# Fitting a two-helix binder to an Ignisphaera protein

A tyrosine projects from a helix on our target, the DUF2299 domain-containing protein from Ignisphaera. Leucines and valines lie along the same helix, interspersed with charged residues. Which side chains should an 81-residue minibinder offer this surface?

Target sequence: MFEEEFIGVEWVKKVEELLKGFGARFEAEESVRIHVGDVIVEVSESGGGFAIALSIEIPKSLSLEDVDRCANAYRDMLKLLVKSGTEPSYELDTSIGYTFLRATIELKDVSEVLDLLRKMLS

Starting binder: MMERIFRRVDRLTELIKKIIKFFRKIMKKKKKKKKKDDDDDDEDKDEDDDEVEEAFRIFFITLFMIHFYLFRYLLKKKKGN

Folding the sequences together gives this model.
């Protein structure tokens, strides 16, 4: 597990401790990327504070399996957002080979990050 | 209230899946017809496949945007209680 090798920033360690308590699957480097099924939840520093971004990828070539996966991932992202009780900023990024749906929540400090993660992972 | 919202999200997701799978089936049927005919004289079938796939992606994304609009409605009911 990569997180055991980190000499991380203080906020990363606090997030890691919380995620370990939930038994969540994550990678932690300069940011923390959490895998909630096919939803990627990324915690990062943003403009003097923090951001939590929930992302799903909609591939350009869609199989029936991809349709199910993407619809389920979108459903799961909505449920996480309901649990968070926030209204995020939505971003639709269309580039060659990718459509990327991202919901971003801006936060002031690590305490708000931890509180929001507790809500979403509970 | 949250369980009721989750059930509505689940039902709408299943409906959207059915609509998407139906549309995907139609688009895949068109794609198979084009491949069947492409042996004659068409060197542009990758362009045709891209155009069909792009139309499907637009339809798929449009359904997600409709679902997002309904999600905002569900959030308003939560706050109204």
């Amino acid at each position: 597990m990569f997180e055991e090798e980190f000499i991380g920033v203080e906020w990363v360690k606090k997030v890691e401790e919380l995620l370990k308590g939930f038994g969540a699957r994550f990678e932690a480097e300069e940011s923390v990327r959490i895998h909630v099924g096919d939803v990627i939840v990324e915690v990062s520093e943003s403009g003097g504070g923090f951001a939590i971004a929930l992302s799903i990828e909609i591939p350009k070539s869609l199989s029936l399996e991809d349709v199910d996966r993407c619809a389920n991932a979108y459903r799961d992202m909505l449920k996480l957002l309901v649990k968070s009780g926030t209204e995020p900023s939505y971003e639709l990024d269309t580039s060659i080979g990718y459509t990327f749906l991202r919901a971003t929540i801006e936060l002031k400090d690590v305490s708000e990050v931890l509180d929001l993660l507790r809500k979403m992972l509970s | 209230m949250m369980e009721r919202i989750f059930r509505r999200v689940d039902r709408l997701t299943e409906l959207i899946k059915k609509i998407i799978k139906f549309f995907r089936k139609i688009m895949k049927k068109k794609k198979k017809k084009k491949k069947k005919d492409d042996d004659d004289d068409d060197e542009d079938k990758d362009e045709d496949d891209d155009e069909v796939e792009e139309a499907f992606r637009i339809f798929f994304i449009t359904l997600f945007m409709i679902h997002f609009y309904l999600f905002r409605y569900l959030l308003k009911k939560k706050k109204g209680n």

All structures and binding effects here are computed predictions, not experimental findings.

The binder's first helix runs along the target helix from Leu64 to Lys83. Its second meets that tyrosine, target Tyr74, along with nearby strands and the target loop from Ile58 to Leu62. Edits always name binder residues. Each variant is made from and compared with the current lead, initially the starting binder.

## Variant 1

What's the likely effect of Glu53Ile, Arg57Tyr, Ile61Ala and Leu75Val?

Result: A predicted loss in binding.

In the current lead, binder Arg57 rests against target Lys60 and hydrogen-bonds to Thr99, while binder Ile61 covers target Leu92. Alanine may leave that leucine exposed, but the variant cannot be placed reliably, and any of the four edits could contribute.

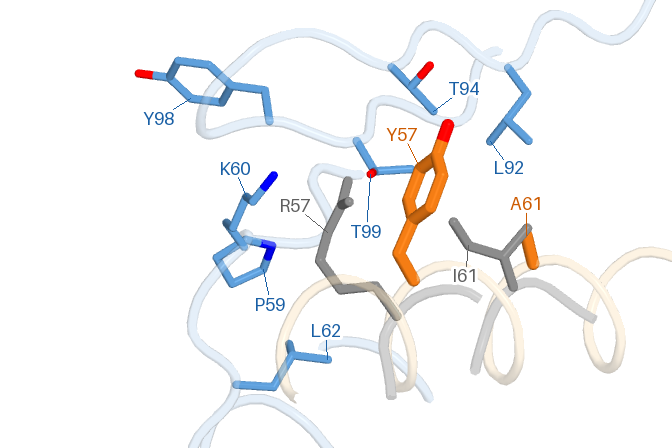
Arg57Tyr and Ile61Ala overlaid on the earlier pose, with old side chains gray, new ones orange and target residues, including Lys60, Leu92 and Thr99, blue. These views use one predicted model apiece and draw its polar contacts as dashes; the discussion ignores those that don't recur across predictions.

## Variant 2

Are Asp10Glu, Lys17Glu and Arg57Ser together favourable or unfavourable for binding?

Result: Unfavourable, by prediction.

Binder Asp10 normally pairs with target Lys79, and binder Lys17 hydrogen-bonds to target Asn72. Changing both along with Arg57 may disturb polar contacts on both binder helices, though no dependable structure emerges to show this.

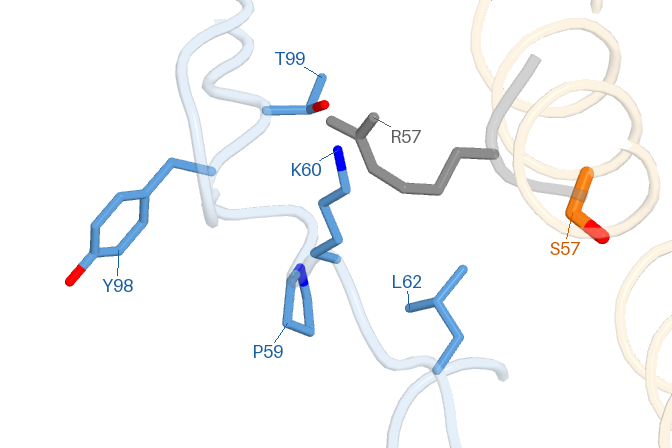
Arg57Ser overlaid on the earlier pose, near target Lys60 and Thr99.

## Variant 3

With Phe71Lys and Lys78Ile, would you expect a stronger or weaker binder?

Result: Neither; predicted binding is comparable, and the current lead stays.

Binder Phe71 covers target Leu78 and Val82, whereas lysine merely grazes target Tyr90. However, the binder's new Ile78 reaches target Val82, so one hydrophobic contact may compensate for another.

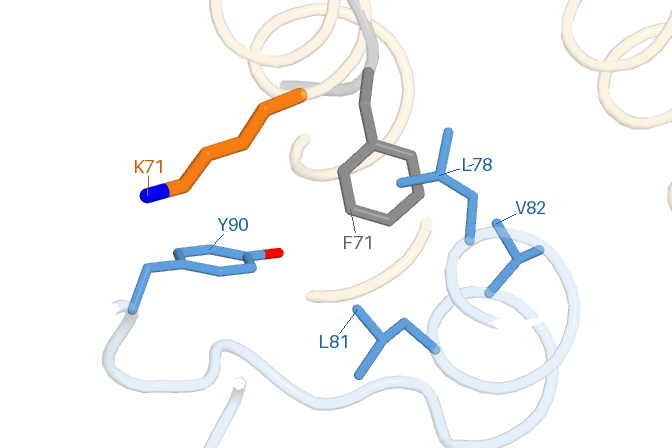
Phe71Lys beside target Leu78, Val82 and Tyr90.

## Variant 4

What consequence do Phe6Tyr, Asp10Trp, Lys17Trp and Arg57Asn have for binding?

Result: Binding is predicted to weaken.

Tryptophan cannot reproduce binder Asp10's salt bridge to target Lys79, and two bulky rings may fit poorly along the charged edge of the target helix. This is inference, since the variant's position on the target is uncertain.

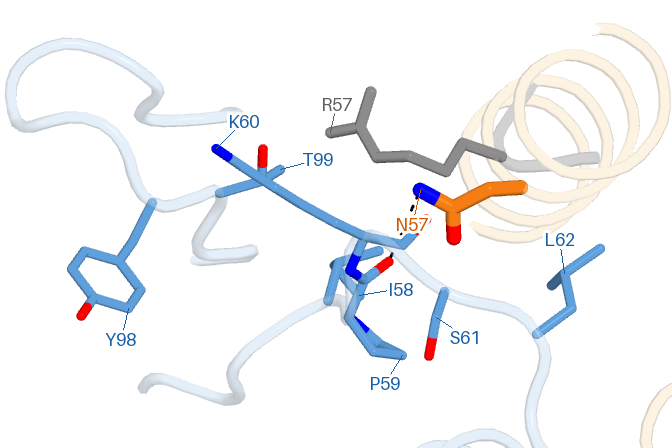
Arg57Asn beside target Ile58, Lys60 and Thr99.

## Variant 5

Which direction does binding move with Thr13Ile and Phe56Leu?

Result: Nowhere; the prediction stays about flat, and neither edit is kept.

Binder Ile13 retains threonine's contact with target Ala71 but not Arg75, and the smaller Leu56 only brushes target Leu62. Nearby, binder Val9 gains target Tyr74 while binder Ile5 and Phe6 lose target Val82. These shifts may cancel.

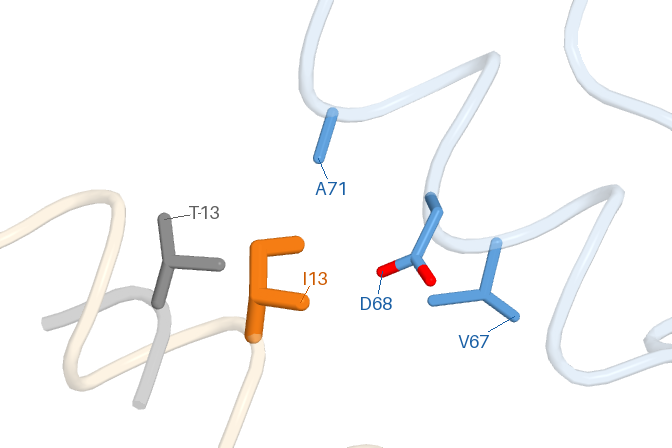
Thr13Ile near target Val67, Asp68 and Ala71, with the old binder overlaid on the new pose.

## Variant 6

Could you say whether the binder attaches better after Phe56Asp and Phe71Gln?

Result: No, it is predicted to attach less well.

The two rings cover hydrophobic spots at opposite ends of the site: target Leu62 at one, Leu78 and Val82 at the other. Polar replacements probably suit these poorly, as burying them costs favourable interactions with water. No trustworthy arrangement is available to check.

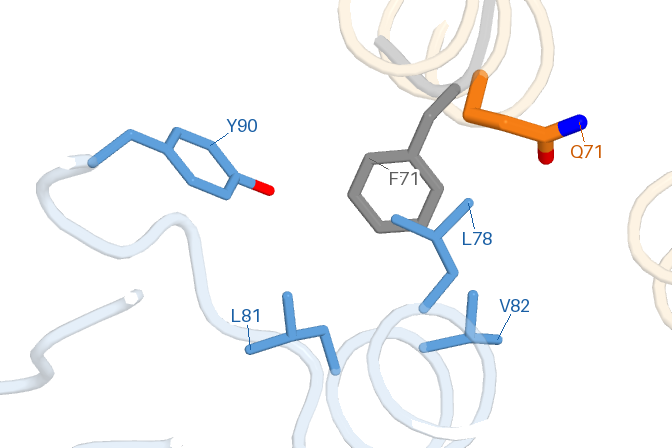
Phe71Gln overlaid on the earlier pose, near target Leu78, Leu81 and Val82.

## Variant 7

What's the likely effect of Val9Ile and Arg57His?

Result: A predicted gain in binding, making this the current lead.

One carbon larger than valine, binder Ile9 keeps target Leu78 and Arg75 and also reaches Lys79. Binder His57 stays against target Lys60 but lacks arginine's hydrogen bond to Thr99. Fuller packing along the target helix may explain the gain, although neither edit is tested alone.

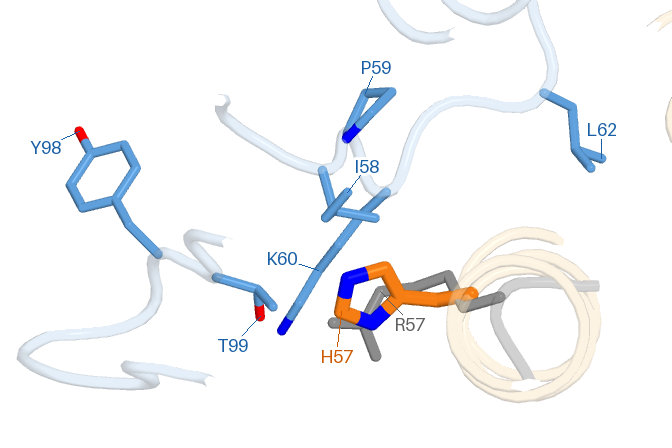
Arg57His beside target Pro59, Lys60 and Thr99.

## Variant 8

Is the pair His67Lys and Phe71Met favourable or unfavourable?

Result: Unfavourable for predicted binding.

Binder His67 both touches and hydrogen-bonds to target Tyr74, while binder Phe71 spans target Leu78, Leu81 and Val82. Exchanging rigid rings for flexible chains, one of them charged, may loosen this region. The new contacts cannot be assigned with confidence.

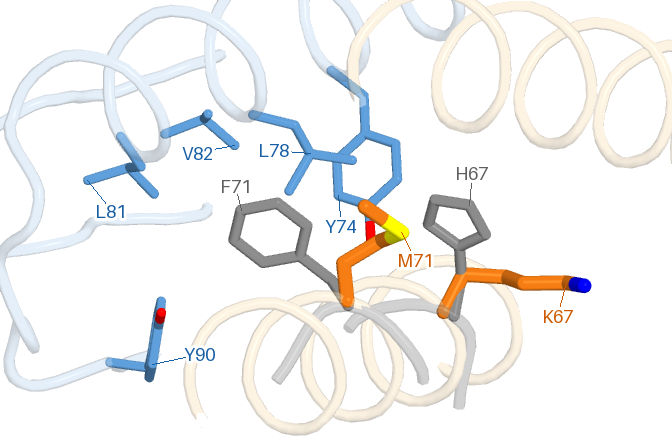
His67Lys and Phe71Met near target Tyr74, Leu78, Leu81 and Val82.

## Variant 9

Would Met2Glu, His57Ala and Phe64Val make a stronger or weaker binder?

Result: Weaker, according to the prediction.

Binder Phe64 nestles among target Ile58, Cys70 and Tyr74, but valine there makes no lasting contact. Alanine likewise loses target Lys60, and glutamate only skims target Lys83, where methionine covers both it and Val82. All three edits remove packing, so they may share the blame.

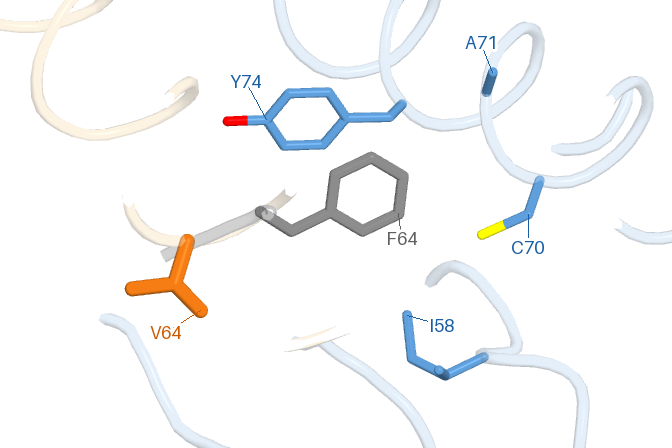
Phe64Val beside target Ile58, Cys70 and Tyr74.

## Variant 10

What do Thr13Ile and Lys21Gln do to binding?

Result: Predicted binding is essentially unchanged, so the current lead stays.

Binder Ile13 adds target Tyr74 to its contacts with Ala71 and Arg75. Binder Gln21 gives up the salt bridge to target Asp68, which pairs with binder Lys17 instead. The gains and losses appear to balance.

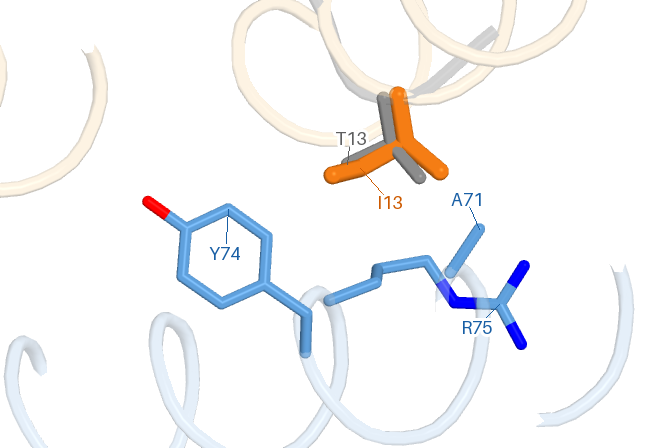
Thr13Ile beside target Ala71, Tyr74 and Arg75.

## Variant 11

Which way does binding move with Arg24Glu and Phe60Ile?

Result: Steeply downward in the prediction.

Binder Arg24 hydrogen-bonds to the backbone of target Leu62, and binder Phe60 lies against target Ile58, Pro59 and Cys70. Glutamate reverses the charge and cannot replace arginine as a hydrogen-bond donor. That is a plausible cause, but the ring is lost too, and the variant finds no convincing placement.

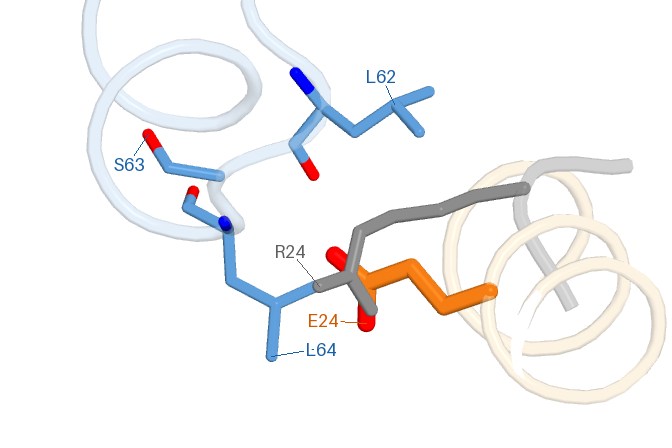
Arg24Glu overlaid on the earlier pose, near target Leu62, Ser63 and Leu64.

## Variant 12

Does the binder attach better after Thr13Ile, Phe60Ile, Met65Asn and Leu75Met?

Result: Yes, it is predicted to, and all four edits enter the current lead.

Binder Ile13 again reaches target Tyr74, and binder Met75 settles on target Val82 and Thr86, where leucine hardly reaches Val82. Binder Ile60 retains only target Ile58, while binder Asn65 grazes target Tyr90 and Leu92.

The added hydrophobic packing may outweigh what is lost. Since Phe60Ile is tolerated here, Arg24Glu becomes the likelier culprit in variant 11.

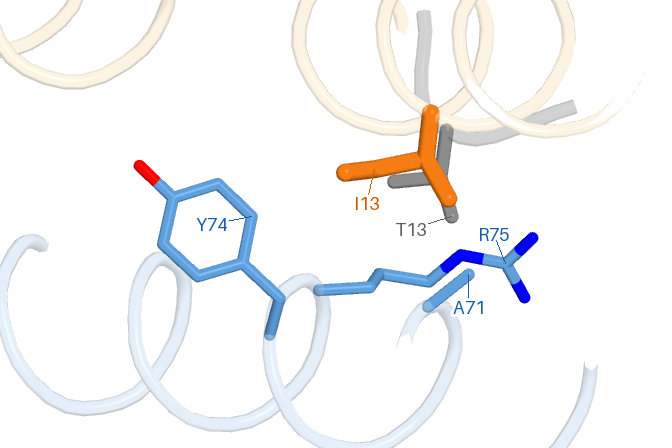
Thr13Ile with target Ala71, Tyr74 and Arg75.

## Variant 13

What's the likely effect of Glu14Ser, Ile20Phe, Arg24Gln and Glu53Gln?

Result: A large predicted loss in binding.

Binder Gln24 preserves the backbone hydrogen bond to target Leu62, a residue binder Phe20 now touches too. Binder residue 53 shifts from target Leu62 to Lys60, and position 14 stays clear of the interface. Binder Lys21 loses target Leu64 and Asp68, though binder Lys17 takes over the salt bridge. These contacts do not explain so large a drop.

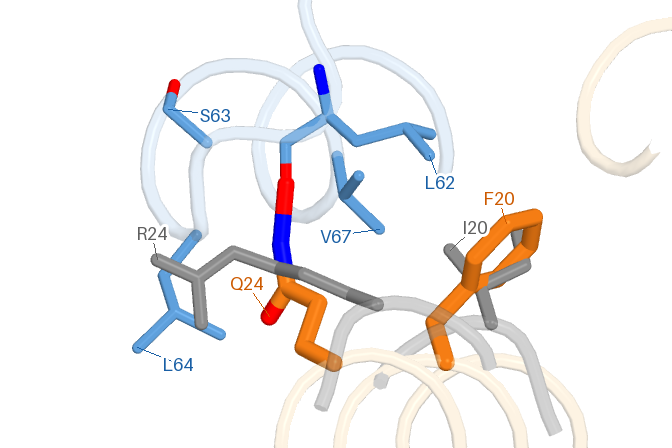
Arg24Gln and Ile20Phe near target Leu62, Leu64 and Val67.

## Variant 14

Are Phe6Met, Phe56Leu and Phe64Leu favourable or unfavourable?

Result: Strongly unfavourable for predicted binding.

Binder Phe6 covers target Lys79, Val82 and Lys83; binder Phe56 covers target Ser61, Leu62 and Val67; and binder Phe64 fills the centre. Removing all three rings may strip away too much packing at once, although the resulting complex is too uncertain to inspect.

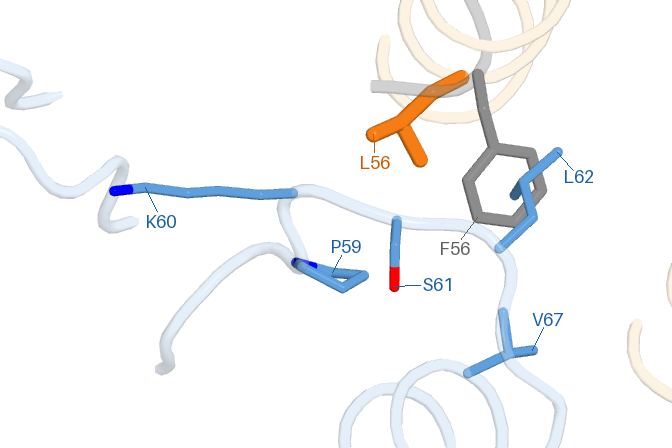
Phe56Leu beside target Ser61, Leu62 and Val67.

## Variant 15

With Lys17Arg, Phe64Leu and Asn65Asp, would you call the binder stronger or weaker?

Result: Stronger by prediction, and it becomes the current lead.

Binder Arg17 keeps target Ala71 and Asn72 and adds a salt bridge to Asp68, despite remaining near the positive target Arg75. Arginine's broad tip is well suited to serving two polar partners. Binder Asp65 hydrogen-bonds to target Tyr90.

Binder Leu64 retains only target Tyr74, so the polar gains may offset reduced packing. Phe64Leu can evidently be tolerated, depending on the edits that accompany it.

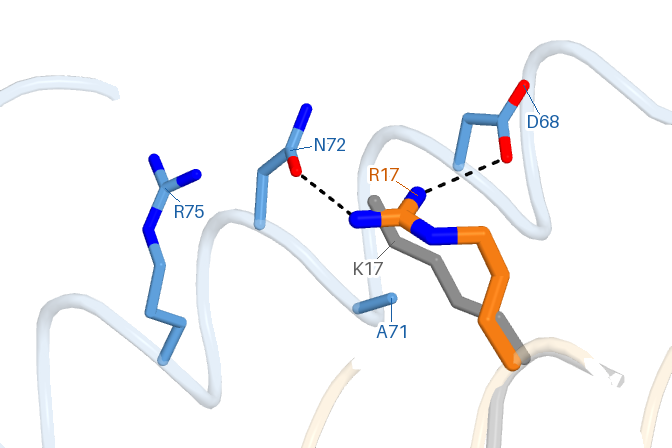
Lys17Arg beside target Asp68, Ala71, Asn72 and Arg75.

## Variant 16

What consequence do His67Val and Lys76Arg have for binding?

Result: Predicted binding becomes stronger, and both edits are kept.

Binder Val67 rests on target Tyr74 without histidine's hydrogen bond, and the tyrosine gains a bond to the backbone of binder Leu64. Binder Arg76 adds a salt bridge to target Glu87. Either edit could be responsible, and the gain comes even though binder Asp65 loses its hydrogen bond to target Tyr90.

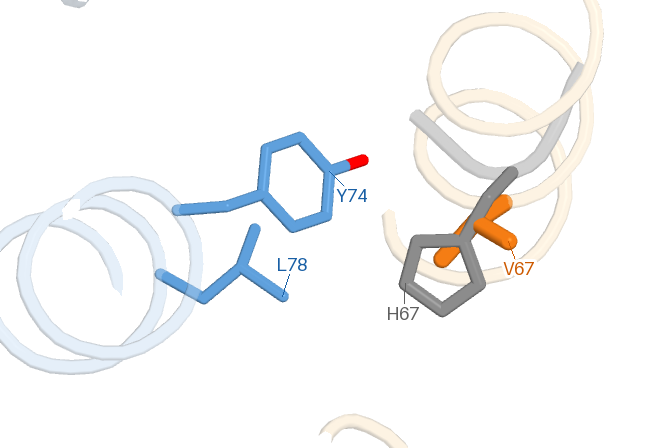
His67Val beside target Tyr74 and Leu78.

## What does this target want?

Variant 16 is the best design overall, predicted to bind far better than the start. It carries Val9Ile, Thr13Ile, Lys17Arg, Arg57His, Phe60Ile, Phe64Leu, Met65Asp, His67Val, Leu75Met and Lys76Arg.

Final binder: MMERIFRRIDRLIELIRKIIKFFRKIMKKKKKKKKKDDDDDDEDKDEDDDEVEEAFHIFIITLLDIVFYLFRYLMRKKKGN

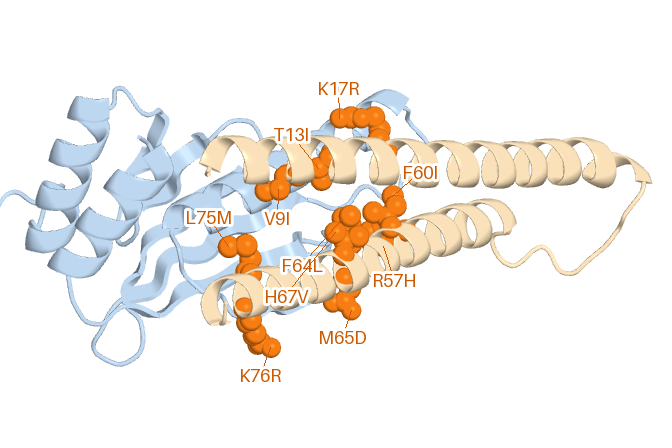
The final complex, with the target pale blue, the binder pale orange and side chains that differ from the start as orange spheres.

The predictions favour a hydrophobic centre. Binder Ile13, Leu64 and Val67 surround target Tyr74, binder Ile9 meets target Leu78, and binder Ile60 and Ile61 cover target Ile58. Phenylalanines at binder positions 6, 68 and 71 cover the target patch from Leu78 to Val82, while binder Phe56 covers target Leu62.

Around that centre, they favour matched polar partners: binder Asp10 for target Lys79, binder Arg17 and Lys21 for target Asp68, and binder Arg72 and Arg76 for target Glu87. Binder Arg24 and His57 supply hydrogen bonds to the target's loops.

Because the edits come in groups, the cautions are tentative. The predictions favour avoiding replacement of binder Arg24, very small side chains at 57 or 61, polar residues at both 56 and 71, and the removal of several phenylalanines at once.